Side chains at the interface of a minibinder and NADH dehydrogenase subunit E

A phenylalanine on a loop stood out in this site on bacterial NADH dehydrogenase subunit E, its ring meeting both the second and third helices of an 89-residue minibinder. All structures here were predicted, and every binding outcome was computed from them rather than measured.

Target sequence: MVELCVCIGSSCHIKGSFGVIQAFKQHIEEKSLQDKINFKSSFCMKQCSNAGVAVSVDNVIHQVSPDKAGEFFTAQVMPKV

Starting binder: PNFNSNMSKREFKRIARRFRRTARRLKRRARKHPEIVAKIDEVLDHIHEIERELKKPFVSQKMREFIAFAFGGFYDILNALEAEIAAAN

The two are predicted to dock like this:
């Protein structure tokens, strides 16, 4: 099972974690991945940056902009499913 | 625990208030540990933002889903911070 966490802390929240969460939720639902992905929020206290929302895939940290969330899911999450 | 996005606005407010009270209690217990206090203050800022959203006359379904999702994160981080304080005190 793939661990997919979206940071809801500090400036990640304000910079668009809502949009990333909605995009990931939509992809999981459309592809019926609920039993393959453990999707949750977290507080990434020191991983927030201006480059984007902090996202963890199996404990590996990435920065994801809301408008690139779908591309990120396809490139970085789907291969691990 | 799982938080349901279909809960009433009153129920969301009650849960947010409980998180705020818990965070403030942990902050008092952590008063000798500034780095832990800073983490708790960040959680409090986000709880307050959610409380502000809940005061609006209309809260969209997408916002409800976000709030329920965020509550899971608050639950996890506050439990972790409580354990950190207990170990440090």
């Amino acid at each position: 099972m793939v661990e997919l966490c979206v940071c809801i802390g500090s400036s990640c929240h304000i910079k668009g974690s809502f949009g990333v969460i909605q995009a990931f939720k939509q992809h999981i639902e459309e592809k019926s991945l609920q039993d393959k992905i453990n999707f949750k929020s977290s507080f990434c206290m020191k991983q927030c940056s201006n480059a984007g929302v902090a996202v963890s895939v199996d404990n590996v940290i990435h920065q994801v902009s809301p408008d690139k969330a779908g591309e990120f899911f396809t490139a970085q999450v789907m291969p691990k499913v | 625990p799982n938080f349901n996005s279909n809960m009433s606005k009153r129920e969301f407010k009650r849960i947010a208030r409980r998180f705020r009270r818990t965070a403030r209690r942990l902050k008092r217990r952590a008063r000798k540990h500034p780095e832990i206090v800073a983490k708790i203050d960040e959680v409090l800022d986000h709880i307050h933002e959610i409380e502000r959203e809940l005061k609006k006359p209309f809260v969209s379904q997408k916002m409800r889903e976000f709030i329920a999702f965020a509550f899971g994160g608050f639950y996890d981080i506050l439990n972790a911070l409580e354990a950190e304080i207990a170990a440090a005190n």

That ring was target Phe43. The binder's second helix also faced target Gly9, Ser10, His13 and Met45. Its third helix lay against a target helix bearing Phe18, Ile21 and Lys25, and a target strand running from Phe39 to Ser41. Each variant was built from and compared with the reference, the best design so far, and only improvements were carried forward.

The first variant combined K39Q and E42D in the second helix. Both old residues touched target Met45, and Glu42 also hydrogen-bonded to the backbone of target Ser10. The predicted grip was about as tight as before. Gln39 only grazed target Cys44, while Asp42 kept the backbone bond and added another to Ser10, perhaps offsetting the lost packing.

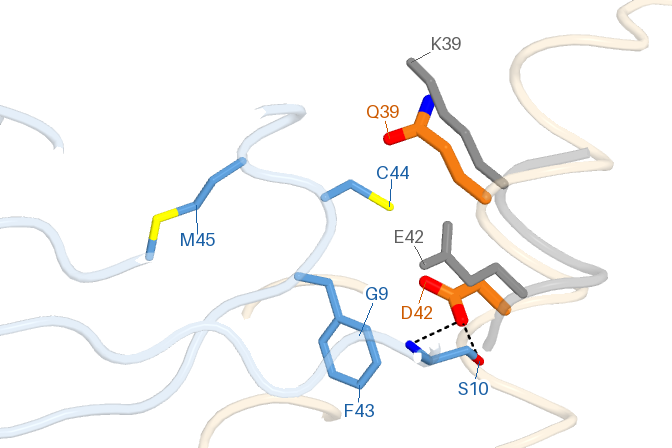
E42D and K39Q, with old side chains gray, new ones orange, and target residues including Ser10, Cys44 and Met45 blue. Throughout, dashed lines are the polar contacts of just the one model drawn; some don't hold up in repeat predictions, and the text doesn't count them.

H46I and E49F replaced a histidine that touched target Gly9, Ser10, His13 and Phe43, and a glutamate hydrogen-bonded to target His13. This variant was predicted to perform far better than the reference, and took its place. Ile46 rested on Gly9, Phe49 found no steady partner, and binder Lys62 reached target Gln22. A hydrophobic side chain may suit the surface beside a glycine, but the contacts hardly explained so large a gain, and neither substitution was made alone.

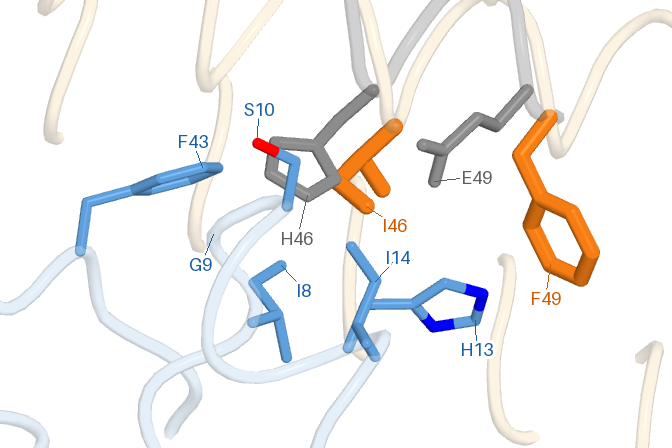
H46I and E49F beside target Gly9, Ser10, His13 and Phe43.

E42T changed a glutamate that now only brushed target Gly9, Ser10 and Phe43. The substitution was computed to be affinity-reducing. Thr42 lay against target Gly9 and Met45, so added packing was not enough. The carboxylate may have mattered, or a beta-branched residue may have suited the helix poorly.

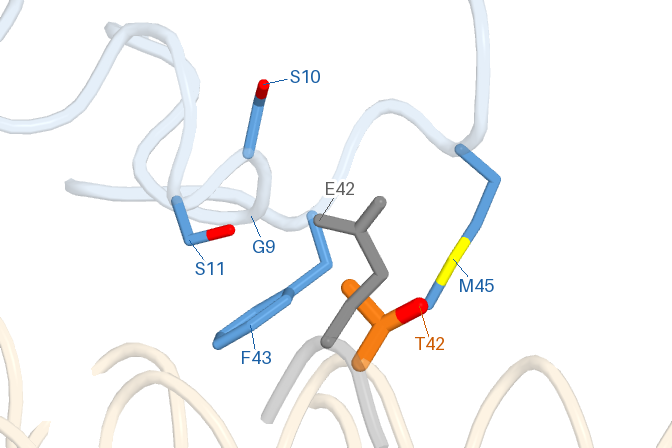
E42T near target Gly9, Ser10 and Met45.

F69A and F74D altered the third helix. Binder Phe69 lay against target Ile21, Phe39, Lys40 and Ser41, with a backbone hydrogen bond to Ser41, while binder Phe74 touched target Phe43. The modelled grip was far looser. No reliable bound arrangement emerged, plausibly because both rings were lost and a charge faced a hydrophobic surface.

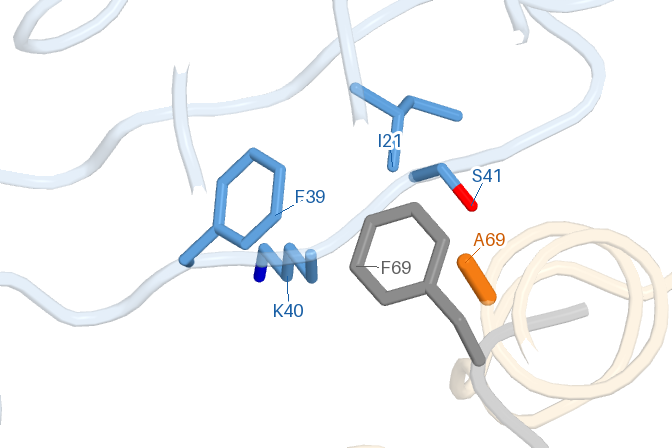
F69A with target Ile21, Phe39, Lys40 and Ser41.

In the variant with D45Q and I46H, the old Asp45 had no lasting target contact, and the old Ile46 sat on target Gly9. Predicted performance fell far below the reference. Gln45 stayed unengaged, while His46 touched target Ile8, Gly9, Ser10 and Ile14 and bonded to the Ile8 backbone. Together with the earlier change at position 46, this suggested that burying a polar ring cost more than its contacts repaid, although D45Q may have contributed.

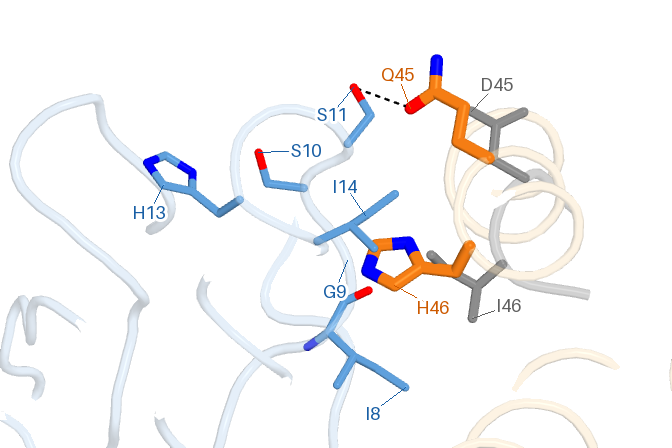
I46H and D45Q near target Ile8, Gly9, Ser10 and Ile14.

F69E and A70I replaced the ring lying on the target strand and an alanine that skimmed target Ile8 and Ser41. The pair was predicted to reduce affinity. Glu69 hydrogen-bonded to Ser41, and binder Ile70 and Ile46 met target Phe43, but binder Val43 left that ring and binder Gly73 lost its backbone bond to Ser41. A polar contact was probably a poor exchange for broad aromatic packing.

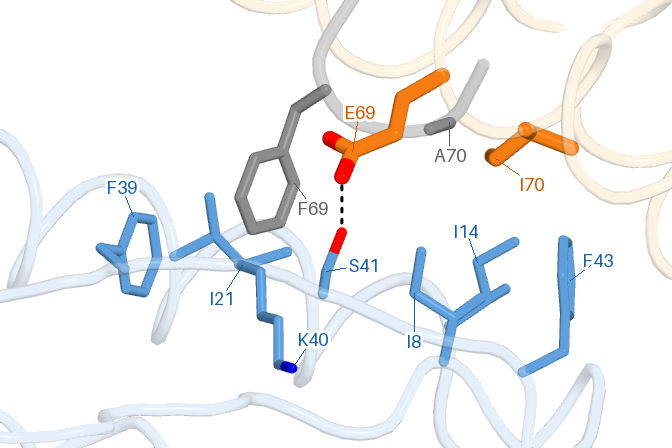
F69E and A70I among target Ile21, Phe39, Ser41 and Phe43.

I77Q changed a third-helix isoleucine that touched target Phe43 and Met45. The computed grip was tighter, and this variant became the reference. Gln77 retained only the Phe43 contact, which left the gain unexplained. Possibly an amide was more comfortable at a partly exposed edge.

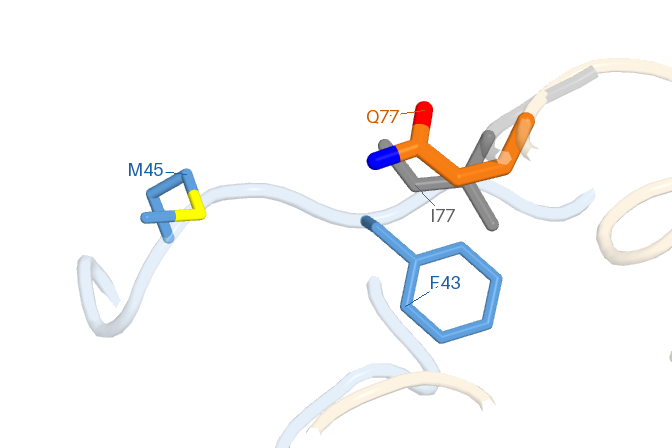
I77Q beside target Phe43 and Met45.

M63Q and G73V replaced a third-helix methionine resting on target Phe18 and the glycine whose backbone bonded to target Ser41. The variant performed far worse than the reference in prediction. The binder could not be placed with confidence. Valine may have obstructed the close approach to the strand, though losing the methionine could also have mattered.

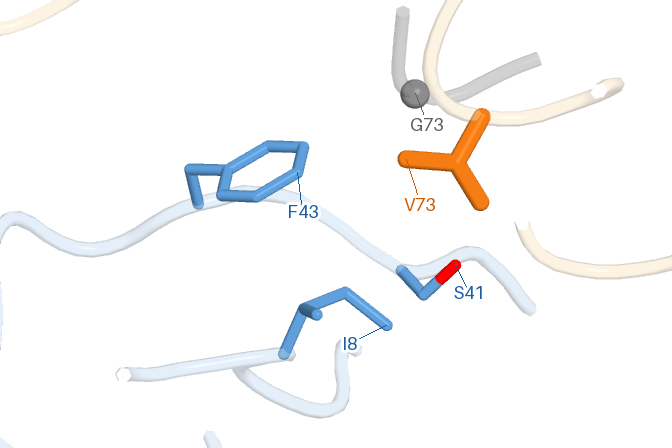
G73V with target Ile8, Ser41 and Phe43.

E42V replaced the glutamate lightly touching target Gly9 and Phe43. It was modelled as affinity-reducing. Val42 packed against both, and binder Glu65 gained a hydrogen bond to target Gln22. As with threonine, an uncharged, beta-branched side chain seemed a poor fit despite closer packing.

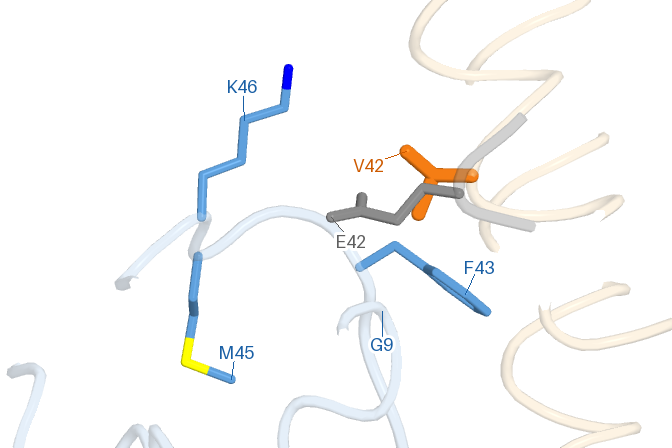
E42V near target Gly9, Phe43 and Met45.

K62F and F66L changed third-helix residues: Lys62 touched target Phe18 and Gln22, and Phe66 reached target Ile8, Ile14, Phe18 and Ile21. The expected grip was far looser. Phe62 kept only Gln22, Leu66 kept Phe18 and Ile21, and binder Phe49 gained contact with Phe18. Leucine may have filled this hydrophobic patch less well, but its effect could not be separated from that of K62F.

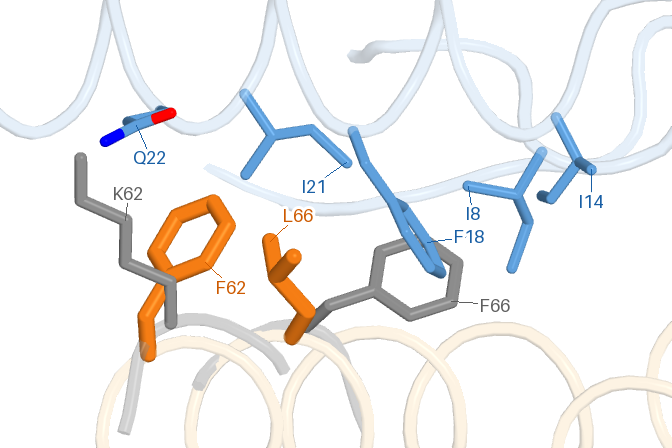
F66L and K62F against target Ile8, Ile14, Phe18, Ile21 and Gln22.

K62N and F69A replaced the same lysine and the ring spanning target Ile21 and the strand. Against the target, the variant was predicted to do far worse than the reference. Asn62 preserved the lysine's partners, whereas Ala69 kept only its backbone bond to target Ser41, and binder Gly73 lost its own. The missing ring was therefore the likelier cause.

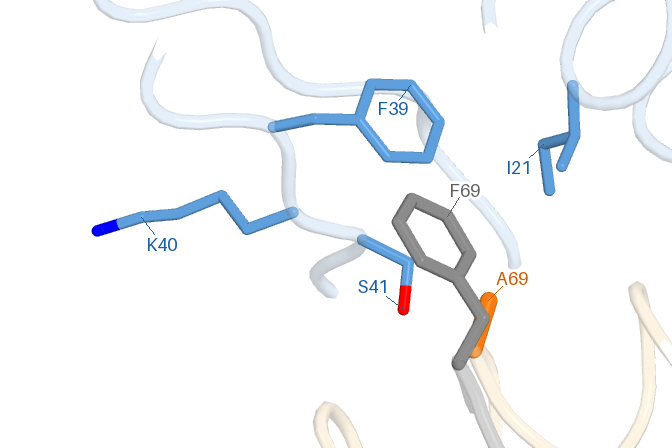
F69A facing target Ile21, Phe39, Lys40 and Ser41.

K62Y and E65D changed the lysine on target Phe18 and Gln22 and a glutamate lying against target Lys25. Together they were computed to be affinity-reducing. Tyr62 kept both partners, and Asp65 even formed a salt bridge with Lys25, so the contacts did not account for the loss. Aspartate's lower helix propensity was one possibility.

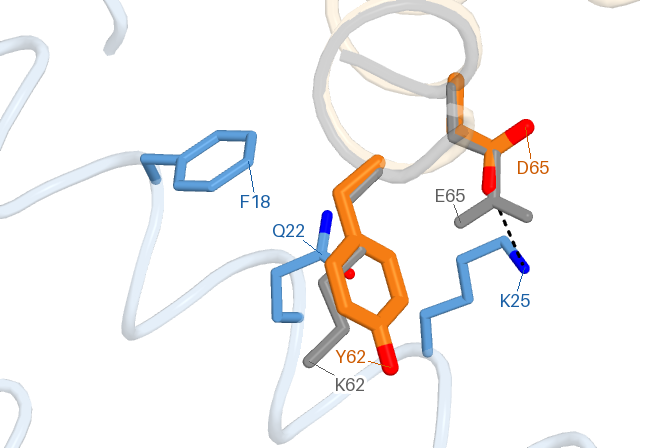
K62Y and E65D with target Phe18, Gln22 and Lys25.

F49R replaced a second-helix ring that by now touched target Ile14. The predicted grip was essentially unchanged, and the reference stood. Arg49 lay against target His13 instead. Tolerance of so different a side chain suggested that Ile46 had supplied more of the earlier gain than Phe49.

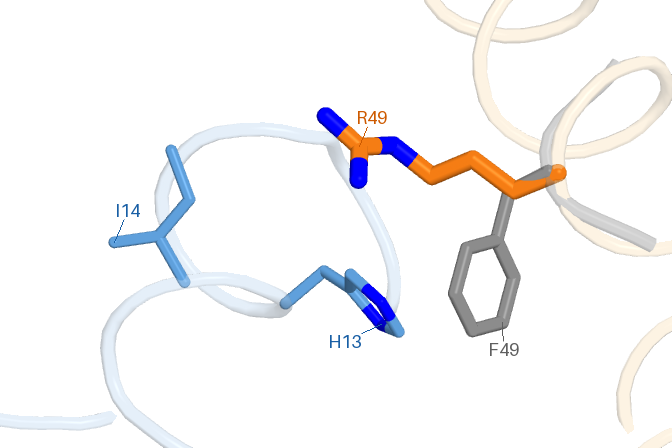
F49R beside target His13 and Ile14.

E65I and G73A altered the glutamate on target Lys25 and the glycine bonded to target Ser41. Modelled performance was worse than the reference. Ile65 merely grazed target Ile21 and Gln22. Ala73 touched target Ile8, Ser42 and Phe43 but lacked the backbone bond, and binder Ile46 lost a contact with Ile8. Even a methyl group may have held the helix off the strand, though E65I could have shared the cost.

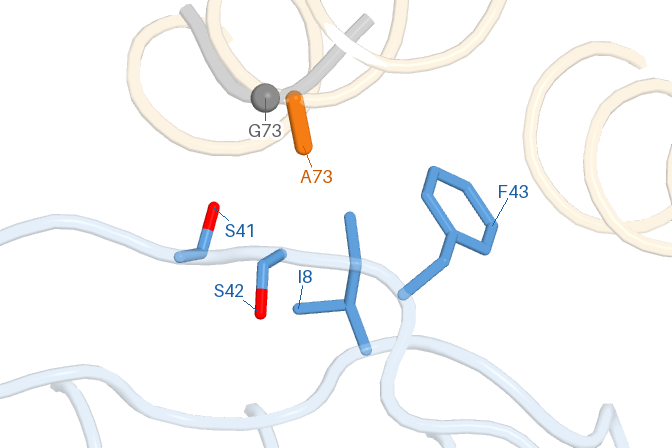
G73A among target Ile8, Ser41, Ser42 and Phe43.

V43K and F49I changed the binder valine on target Phe43 and the binder ring on target Ile14. The prediction classed them as strongly affinity-reducing. Lys43 still touched Phe43, and Ile49 moved to target His13. Since position 49 had tolerated arginine, a charge pressed against the target's ring seemed the more probable cause.

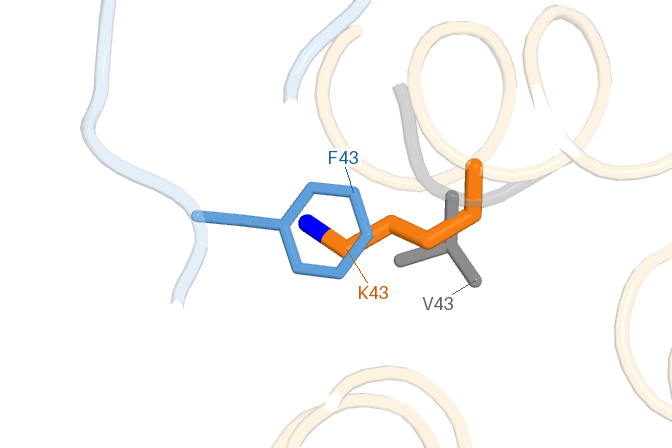
V43K beside target Phe43.

F66I, made alone, replaced the ring contacting target Ile8, Ile14, Phe18 and Ile21. The computed grip was looser. Ile66 touched only target Phe18 and Gln22, and its neighbours rearranged: binder Phe49 reached target Lys15 and Phe18, binder Phe74 replaced Ile46 against Ile8, and binder Lys62 left Phe18. A branched aliphatic group apparently could not stand in for a flat ring.

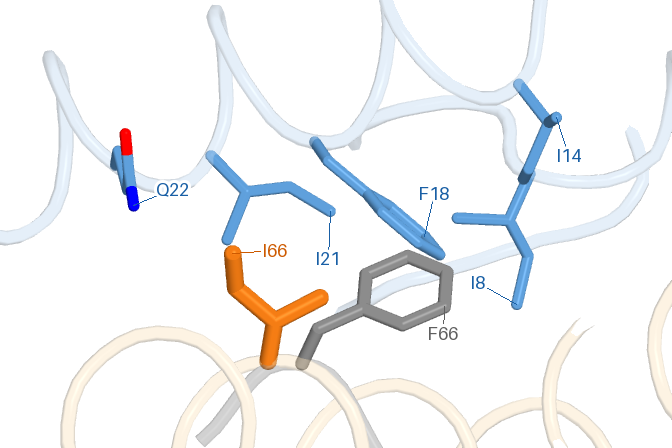
F66I with target Ile8, Ile14, Phe18, Ile21 and Gln22.

K39L and F74Y replaced a lysine now without a steady partner and a ring resting on target Phe43. The variant was expected to perform far worse than the reference. Leu39 took up contact with Phe43 as Tyr74 shifted to target Ile8. Binder Glu42 bonded to target Ser11 and binder Asp45 met target Ser10, while binder Ile46 and Lys62 left target Ile8 and Phe18, respectively. Either the added hydroxyl or the leucine may have displaced the helices.

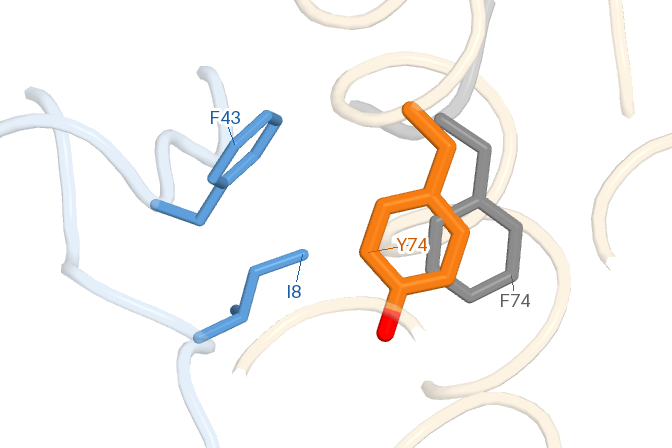
F74Y near target Ile8 and Phe43.

E42D and F66Y changed the glutamate brushing target Gly9 and Phe43 and the ring among target Ile8, Ile14, Phe18 and Ile21. The pair was predicted to enhance affinity and was carried forward. Asp42 packed against Gly9 and hydrogen-bonded to the backbone and side chain of target Ser10, while Tyr66 retained Phe18 and Ile21. Binder Lys62 left Phe18, and binder Glu65 approached the like charge of target Glu29. Tyrosine gave up Ile8 and Ile14 just as leucine and isoleucine had, so the ring itself probably mattered more than those contacts. Neither substitution could take sole credit, especially as E42D had earlier made little difference alongside K39Q.

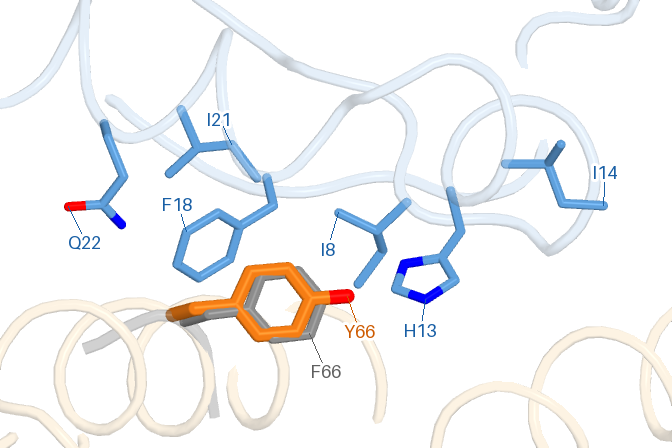
F66Y among target residues including His13, Phe18 and Ile21.

The best design overall carried E42D, H46I, E49F, F66Y and I77Q, and its predicted binding ranked far above that of the start, with a confidently modelled interface.

Final binder: PNFNSNMSKREFKRIARRFRRTARRLKRRARKHPEIVAKIDDVLDIIHFIERELKKPFVSQKMREYIAFAFGGFYDQLNALEAEIAAAN

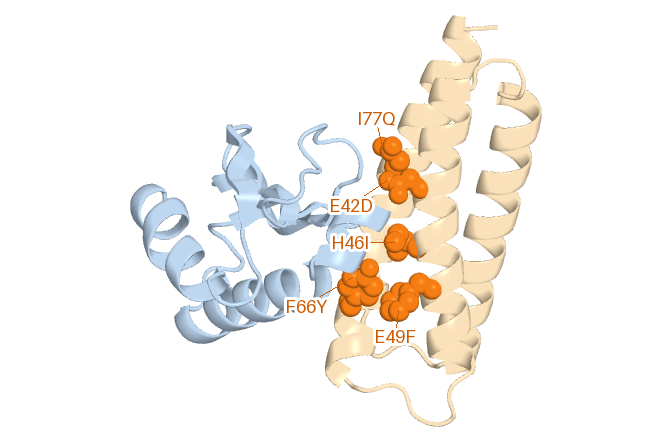
The whole final complex, with the target pale blue, the binder pale orange, and side chains that differ from the start as orange spheres.

The predictions favored an aromatic face on the binder's third helix: Phe69 across target Ile21 and the strand, phenylalanine or tyrosine at 66 against target Phe18 and Ile21, and Phe74 on target Phe43. They also favored Gly73, with its backbone bonded to target Ser41, and polar Gln77 beside Phe43. On the second helix they favored hydrophobic Val43 and Ile46 over target Phe43 and Gly9, and an acidic residue at 42, where aspartate bonded to target Ser10. Binder position 49 accepted either phenylalanine or arginine, while Lys62, Met63 and Glu65 were changed only in pairs, leaving their individual worth uncertain.

The predictions disfavored beta-branched residues at binder position 42 and aliphatic ones at 66. On the less direct evidence of paired substitutions, they also disfavored removing the ring at 69, adding a side chain at 73, and placing polar or charged groups at 43, 46 or 74, even where the variant gained new contacts.